# A minibinder at the strand face of a Naegleria DUF167 protein

A phenylalanine lay on a strand of the target, a DUF167 domain-containing protein from Naegleria, with lysines and glutamates nearby. A 73-residue minibinder was modelled against this surface. Every structure and effect described here came from prediction, with nothing measured by experiment.

Target sequence: MAPKKKVDATSGSSSNNNQSSTTQNYTNIPKSIATNSTSFPLSIRLTIFAKPNSSTSQIATINDEEIGVQIAAPPKEGEANKELCEYIAGVLGLSKSKVSLDKGGKSKHKILLVEIDKDSAKSLCPKGKEKQPMDVTIVLEGVYEKLRNEI

Starting binder: QSWSDYRQREEEIRLEDGKLVRATLLYYPKFNDLDVTYEDEDTGEEEWYSMPYEEAGAFSADVARIGAELKNQ

Predicted structure:
């Protein structure tokens, strides 16, 4: 007997653009915040579009394609890269050494790596989920929450 | 308009010092600015410049021309 495969059952229903429930978990993480880690320490990849030469450093948008960040530094001599990593580390409450540039040193299209150990993860728990086990999904939700709150 | 949407051209351009470089130009409509990247043949390092569209001519006449073509796509 061949084993049966489960096929994707597409209901075809569009999701509502409004939430009507009184409490909702953050179950959807934008693809711009991703990880292949299954245990601590976690390595989280952030897909960044960086706009240098801005007056202030500020997260402006977050979606599946990218996290849009304006950067208060010129693109020259690694200044924008350093400011970006420091800004993101500050937003996440992490030491500067935990955020590094993986790709895009000479490009607006960048990938940052964020390293999160068990101690750092404690401060990244999303509101309302303090009683849940600290797993990869909860940490991703916490990262998303902190980044989004800067908009 | 997405922040990262861009229009691209790879082309040989002449820099102000007379050097010819093979550059990649990206025009970002959201911000009306241009990025220029090329490899410096003397050092072997990649160079990256980002400028407002209106300043393209100060960088290079070729960049201004290509920038206008990209903007009008």
């Amino acid at each position: 007997m061949a084993p049966k495969k489960k096929v994707d059952a597409t209901s075809g229903s569009s999701s509502n653009n409004n939430q009507s429930s009184t409490t909702q978990n953050y179950t959807n993480i934008p693809k711009s915040i991703a990880t292949n880690s299954t245990s601590f320490p976690l390595s989280i990849r952030l897909t960044i579009f960086a706009k240098p030469n801005s007056s202030t450093s500020q997260i402006a948008t977050i979606n599946d394609e990218e996290i849009g960040v304006q950067i208060a530094a010129p693109p020259k001599e690694g200044e924008a890269n350093k400011e970006l990593c420091e800004y993101i580390a500050g937003v996440l409450g992490l030491s500067k050494s935990k955020v590094s540039l993986d790709k895009g040193g000479k490009s607006k299209h960048k990938i940052l790596l964020v390293e999160i150990d068990k101690d750092s993860a404690k401060s990244l728990c999303p509101k309302g989920k303090e009683k849940q086990p600290m797993d990869v999904t909860i940490v991703l939700e916490g990262v998303y929450e902190k980044l989004r709150n800067e908009i | 308009q997405s922040w990262s949407d861009y229009r691209q051209r790879e082309e040989e351009i002449r820099l102000e010092d007379g050097k010819l470089v093979r550059a990649t130009l990206l025009y970002y409509p959201k911000f009306n600015d241009l990025d220029v990247t090329y490899e410096d043949e003397d050092t072997g390092e990649e160079e990256w410049y980002s400028m407002p569209y209106e300043e393209a001519g100060a960088f290079s006449a070729d960049v201004a021309r290509i920038g206008a073509e990209l903007k009008n796509q």

Each variant was compared with the template, the best design up to that point.

## Around the target's Phe49

The first variant combined S4A and Y6H. The binder's Ser4 had lain against target Phe49 and hydrogen-bonded to Glu65 and Glu66, while its Tyr6 had rested on His109. What the pair did was reduce predicted binding. Ala4 kept only the Phe49 contact, and His6 merely grazed His109. Either loss could have contributed.

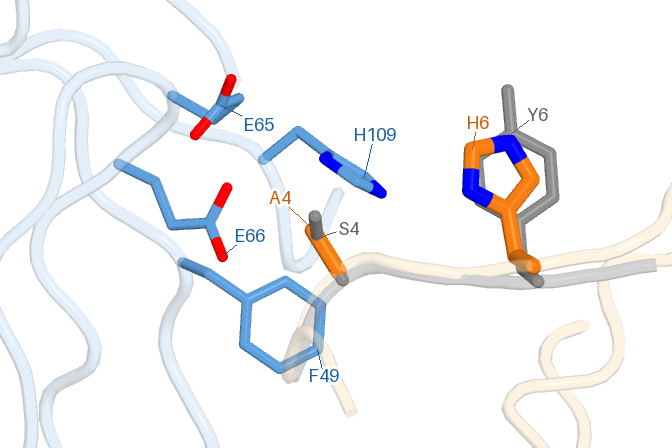
S4A and Y6H near target Phe49, Glu65, Glu66 and His109, with old side chains gray, new ones orange and target residues blue. Dashes in these pictures mark polar contacts in a single prediction; the text goes by what most predictions agree on, which may be fewer bonds.

Y49H replaced the binder's Tyr49, a fourth-strand residue with no steady target contact. For this variant, predicted affinity rose, and it became the template. His49 made no steady contact either, so the contacts did not explain the gain, although the pose shifted.

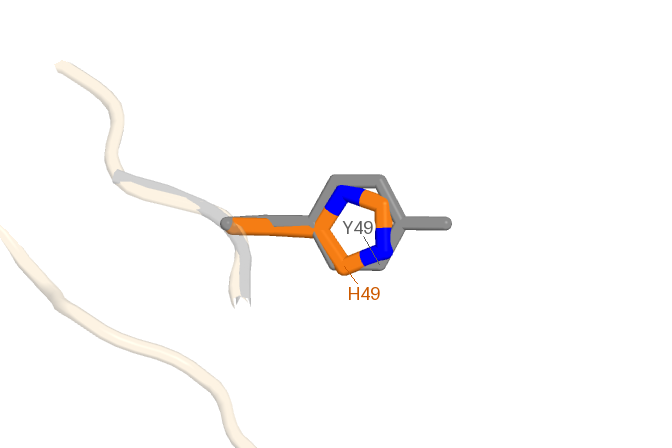
Y49H, with the old binder laid onto the new pose and no target residue close enough to draw.

S4L altered the loop serine, which touched target Phe49 and held Glu66 through both backbone and side chain. In the model, it appeared to impair binding severely. No reliable pose emerged. Leucine is bulkier and has no hydroxyl, so it probably suited this polar spot poorly.

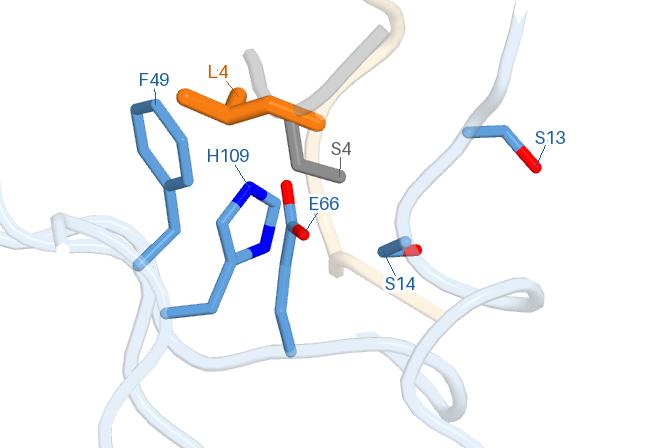
S4L laid onto the earlier pose, near target Phe49, Glu66 and His109.

F31Y added a hydroxyl to a binder loop residue that had pressed against target Phe49 and Lys51. The variant's predicted affinity sank far below the template's. The binder could not be placed with confidence, perhaps because the site could not accommodate a longer, more polar ring.

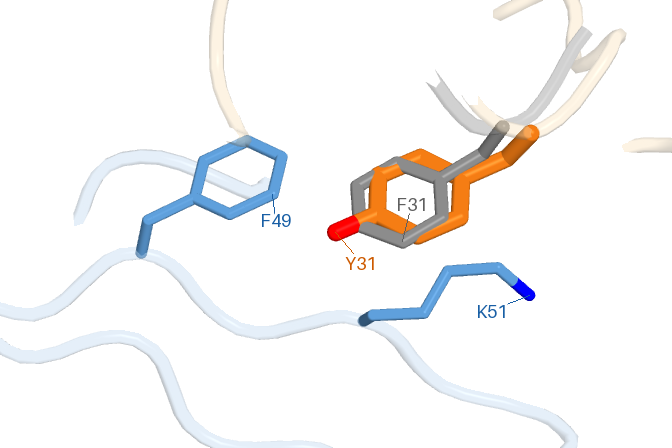
F31Y beside target Phe49 and Lys51.

W3Y and F31D came together. The binder's Trp3 had covered target Phe49, Ala60, Gly68 and Val69, and its Phe31 had met Phe49 and Lys51. With the template as the baseline, they lowered predicted affinity. Tyr3 reached only Phe49. Asp31 formed a salt bridge with Lys51, but the binder's Asp33 lost its own, and Ser4 lost its backbone bond to Glu66. Nonpolar coverage had apparently been surrendered for no net gain in charge pairing.

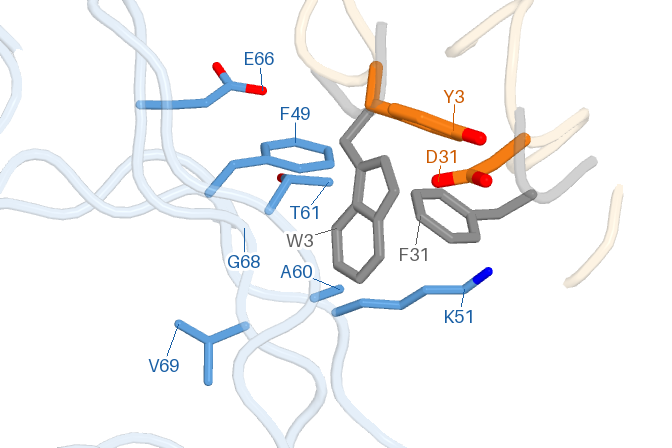
W3Y and F31D near target Phe49, Lys51, Ala60, Gly68 and Val69.

F31I put a branched aliphatic side chain where the ring had met target Phe49 and Lys51. Predicted binding improved, and the substitution was carried forward. Ile31 kept both partners and reached Lys108 in a shifted pose. The binder's Trp3 gained Lys51, Asp33 settled against Lys108, and Ser50 made a backbone hydrogen bond to Asn53, although two contacts with His109 and one with Lys106 were lost. A compact hydrophobe may have let the surfaces seat better.

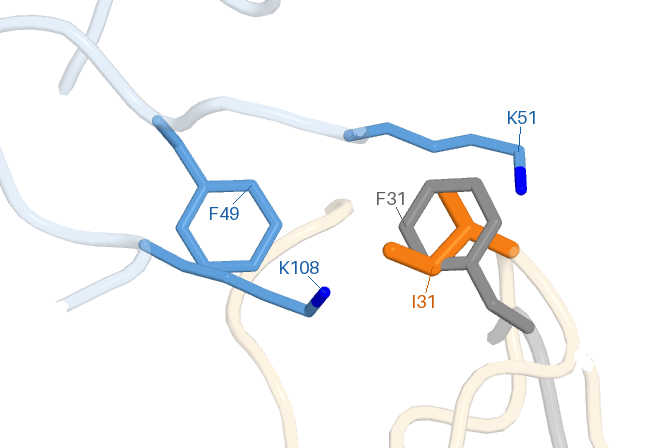
F31I among target Phe49, Lys51 and Lys108.

S4V exchanged the serine that lay on target Phe49 and bonded to Glu66. What it did was cut predicted binding sharply, leaving no dependable pose. Valine is only modestly larger than serine, which suggested that the missing hydroxyl, or branching close to the backbone, mattered.

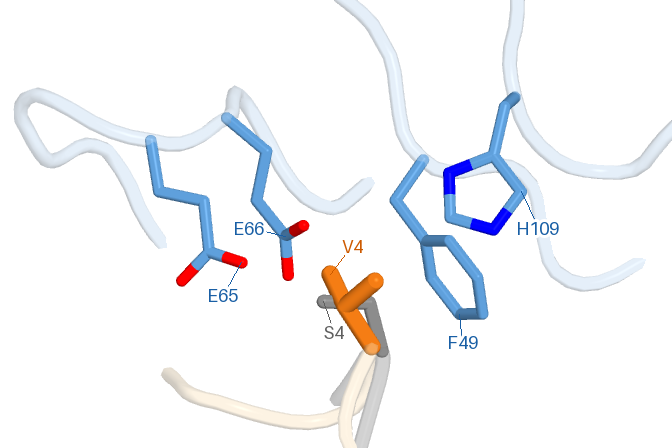
S4V laid onto the earlier pose, near target Phe49, Glu65, Glu66 and His109.

## The target's Lys106 to His109 stretch

D5T and E46D changed the binder's Asp5, a loop residue without steady contacts, and Glu46, whose backbone bonded to target Lys106 from the fourth strand. For this variant, computed affinity rose, and both substitutions entered the template. Thr5 remained free and Asp46 kept the backbone bond. The binder's Tyr28 regained a hydrogen bond to His109, while Trp3 lost Val69. Removing a charge that had started out near target Glu65 may have helped, but neither substitution was tested alone.

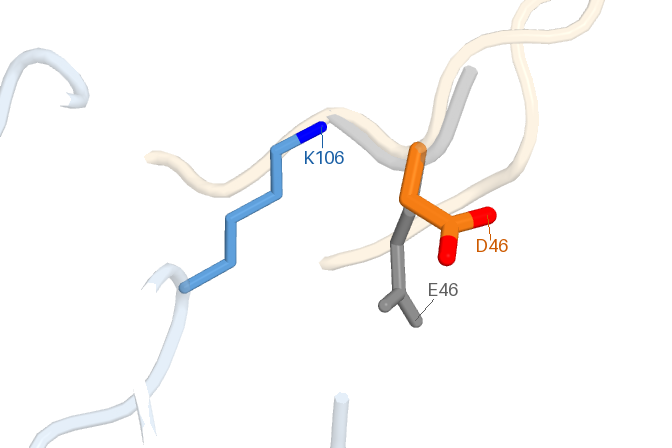
E46D beside target Lys106, with the old binder laid onto the new pose.

Y6E and W48Q removed two binder aromatics. Tyr6 by then rested on the target's Lys6, and Trp48 spanned Pro75, Lys106, Ser107 and Lys108. The modelled pair appeared to impair binding. Glu6 had no steady partner, and Gln48 retained only Lys106, touching it and bonding to its backbone. The binder's Tyr28 and Ser50 also lost their bonds to His109 and Asn53, and Glu45 its salt bridge to Lys106. Losing the broad indole surface was a plausible cause, though the effects could not be separated.

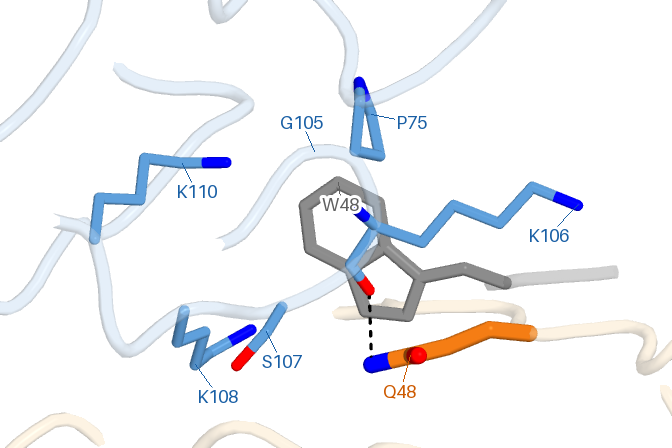
W48Q near target Pro75, Lys106, Ser107 and Lys108.

Y6R replaced only the tyrosine lying on target Lys6. Predicted affinity stayed about level, and the template was retained. Arg6 hydrogen-bonded to His109 instead, suggesting that one peripheral contact could stand in for another.

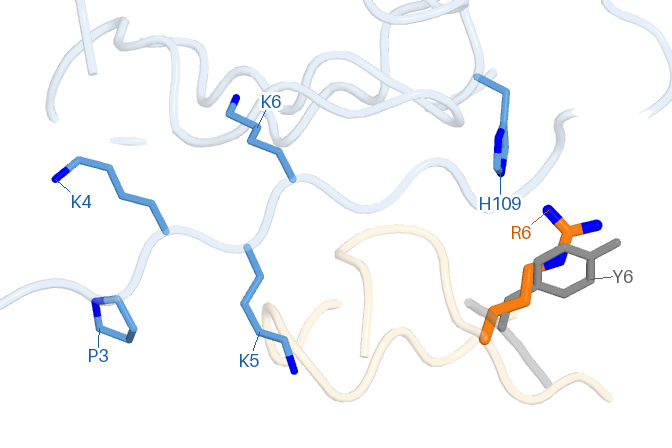
Y6R near target Lys6 and His109.

## The binder loops facing Phe49 and Lys51

S4W and I31E changed two neighbours of target Phe49: Ser4, which also bonded to Glu66, and Ile31, which also touched Lys51. Against the template, they greatly lowered predicted affinity. No credible pose remained. Bulk at position 4 and charge at position 31 were both possible causes.

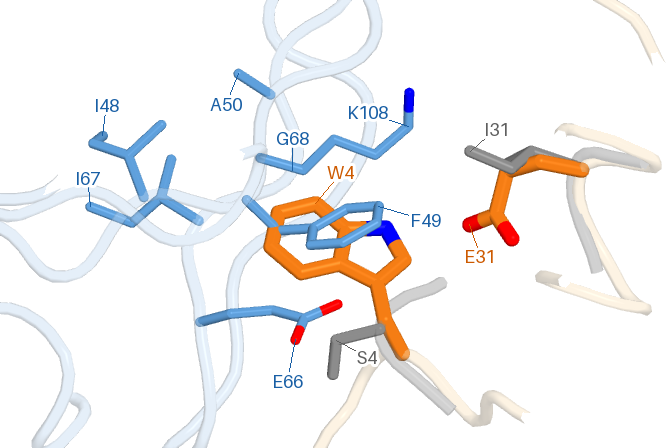
S4W and I31E laid onto the earlier pose, near target Phe49, Glu66 and Lys108.

I31M offered an unbranched hydrophobe in place of the isoleucine on target Phe49 and Lys51. Predicted binding suffered badly. Met31 still touched both, as well as Lys108, and the binder's Trp3 traded Lys51 for Val69. These contacts hardly explained so large a drop, though methionine's flexibility may have been costly.

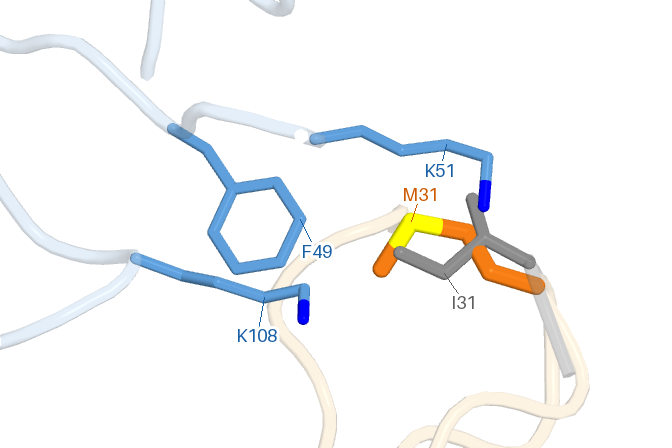
I31M among target Phe49, Lys51 and Lys108.

I31D placed a carboxylate at the same contact with target Phe49 and Lys51. What it did was reduce predicted binding steeply. Asp31 paired with Lys51 but left Phe49, while the binder's Asp33 lost its Lys51 salt bridge and Ser4 its backbone bond to Glu66. The new acid seemed to compete with an existing one while giving up nonpolar contact.

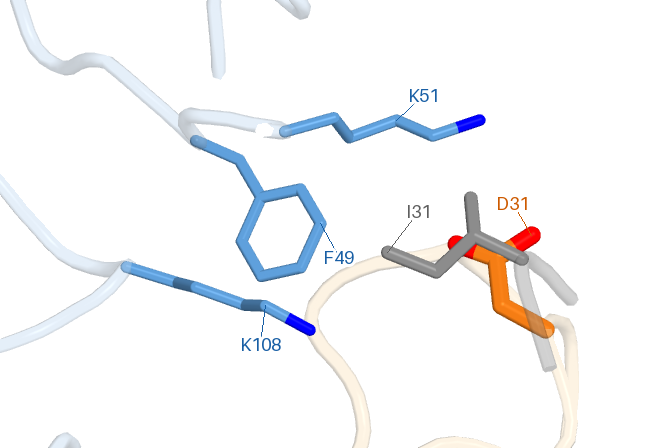
I31D among target Phe49, Lys51 and Lys108.

## The binder's N-terminal segment and neighbouring strands

Q8L altered a first-strand glutamine that only brushed target Pro3. For this variant, predicted affinity fell a long way. Leu8 had no steady contact, but the pose moved, breaking the binder's Tyr28 bond to His109 and Glu45 salt bridge to Lys106. The effect was presumably indirect.

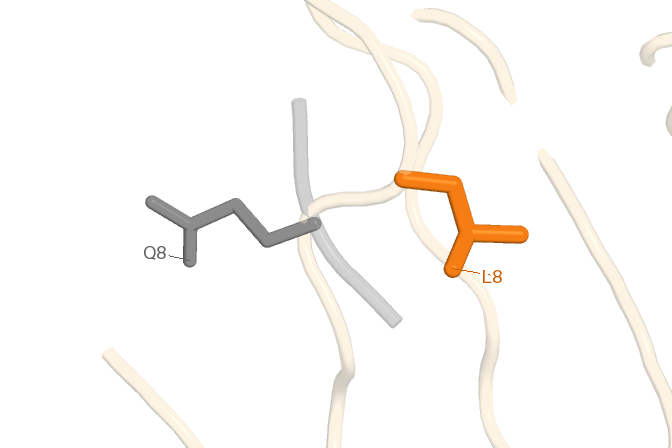
Q8L, with the old binder laid onto the new pose and no target residue close enough to draw.

W3I and I31P changed the binder's Trp3, which covered target Phe49, Lys51, Ala60 and Gly68, and Ile31, which shared the first two. In the model, they appeared to impair binding heavily, and the pose became uncertain. Isoleucine offers less surface than tryptophan, and proline constrains a loop, so either might have been responsible.

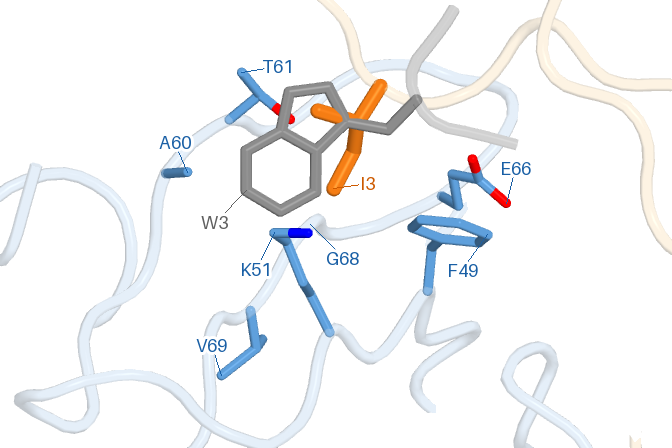
W3I near target Phe49, Lys51, Ala60 and Gly68.

Q1N and Q8M replaced the binder's terminal Gln1, which had no steady contact, and Gln8, which grazed target Pro3. Expected affinity remained roughly level, and neither was kept. Neither new residue engaged the target steadily. Methionine's acceptance suggested that hydrophobicity alone had not caused the result with Leu8.

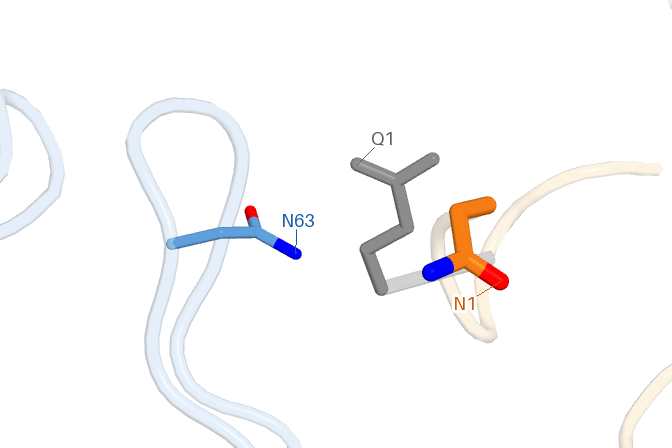
Q1N near target Asn63.

Y28F removed the hydroxyl from a second-strand binder residue that lay on target Phe49 and Lys108 and hydrogen-bonded to His109. Relative to the template, it lowered predicted affinity drastically. Phe28 met Phe49 and Lys51 in a different pose. The hydroxyl may have helped orient the binder, although an earlier template had managed without the His109 bond.

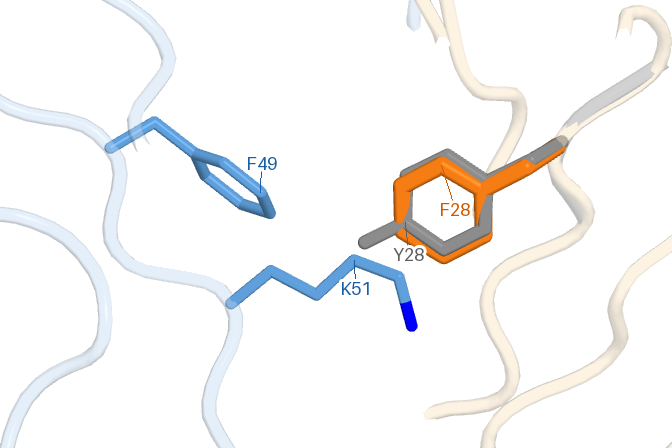
Y28F near target Phe49 and Lys51, with the old binder laid onto the new pose.

## The interface as a whole

The best design carried D5T, F31I, E46D and Y49H. Its modelled interface was confident, and its predicted binding far exceeded that of the starting binder.

Final binder: QSWSTYRQREEEIRLEDGKLVRATLLYYPKINDLDVTYEDEDTGEDEWHSMPYEEAGAFSADVARIGAELKNQ

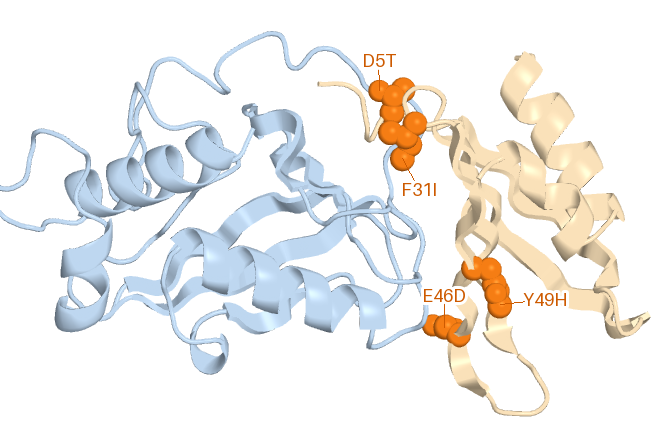
The final complex, with the target pale blue, the binder pale orange and side chains differing from the start as orange spheres.

The predictions favored surrounding target Phe49 with the binder's Trp3, Ser4, Tyr28 and Ile31. Position 4 called for a small hydrogen-bonding residue facing Glu66, position 28 for tyrosine with its hydroxyl, and position 31 for a compact, branched hydrophobe. Broad tryptophan rings appeared useful at position 3, over Ala60 and Gly68, and at position 48, over Pro75 and Lys106 to Lys108, though both were changed only in pairs.

The target's lysines were met by binder acids, none tested by substitution: Asp33 paired with Lys51 and Lys108, Asp35 with Lys108, and Glu45 with Lys106. Position 6 accepted tyrosine or arginine. The predictions argued against larger nonpolar residues at position 4, leucine at position 8, phenylalanine at position 28, and tyrosine, methionine or an acid at position 31, even where that acid could reach a lysine.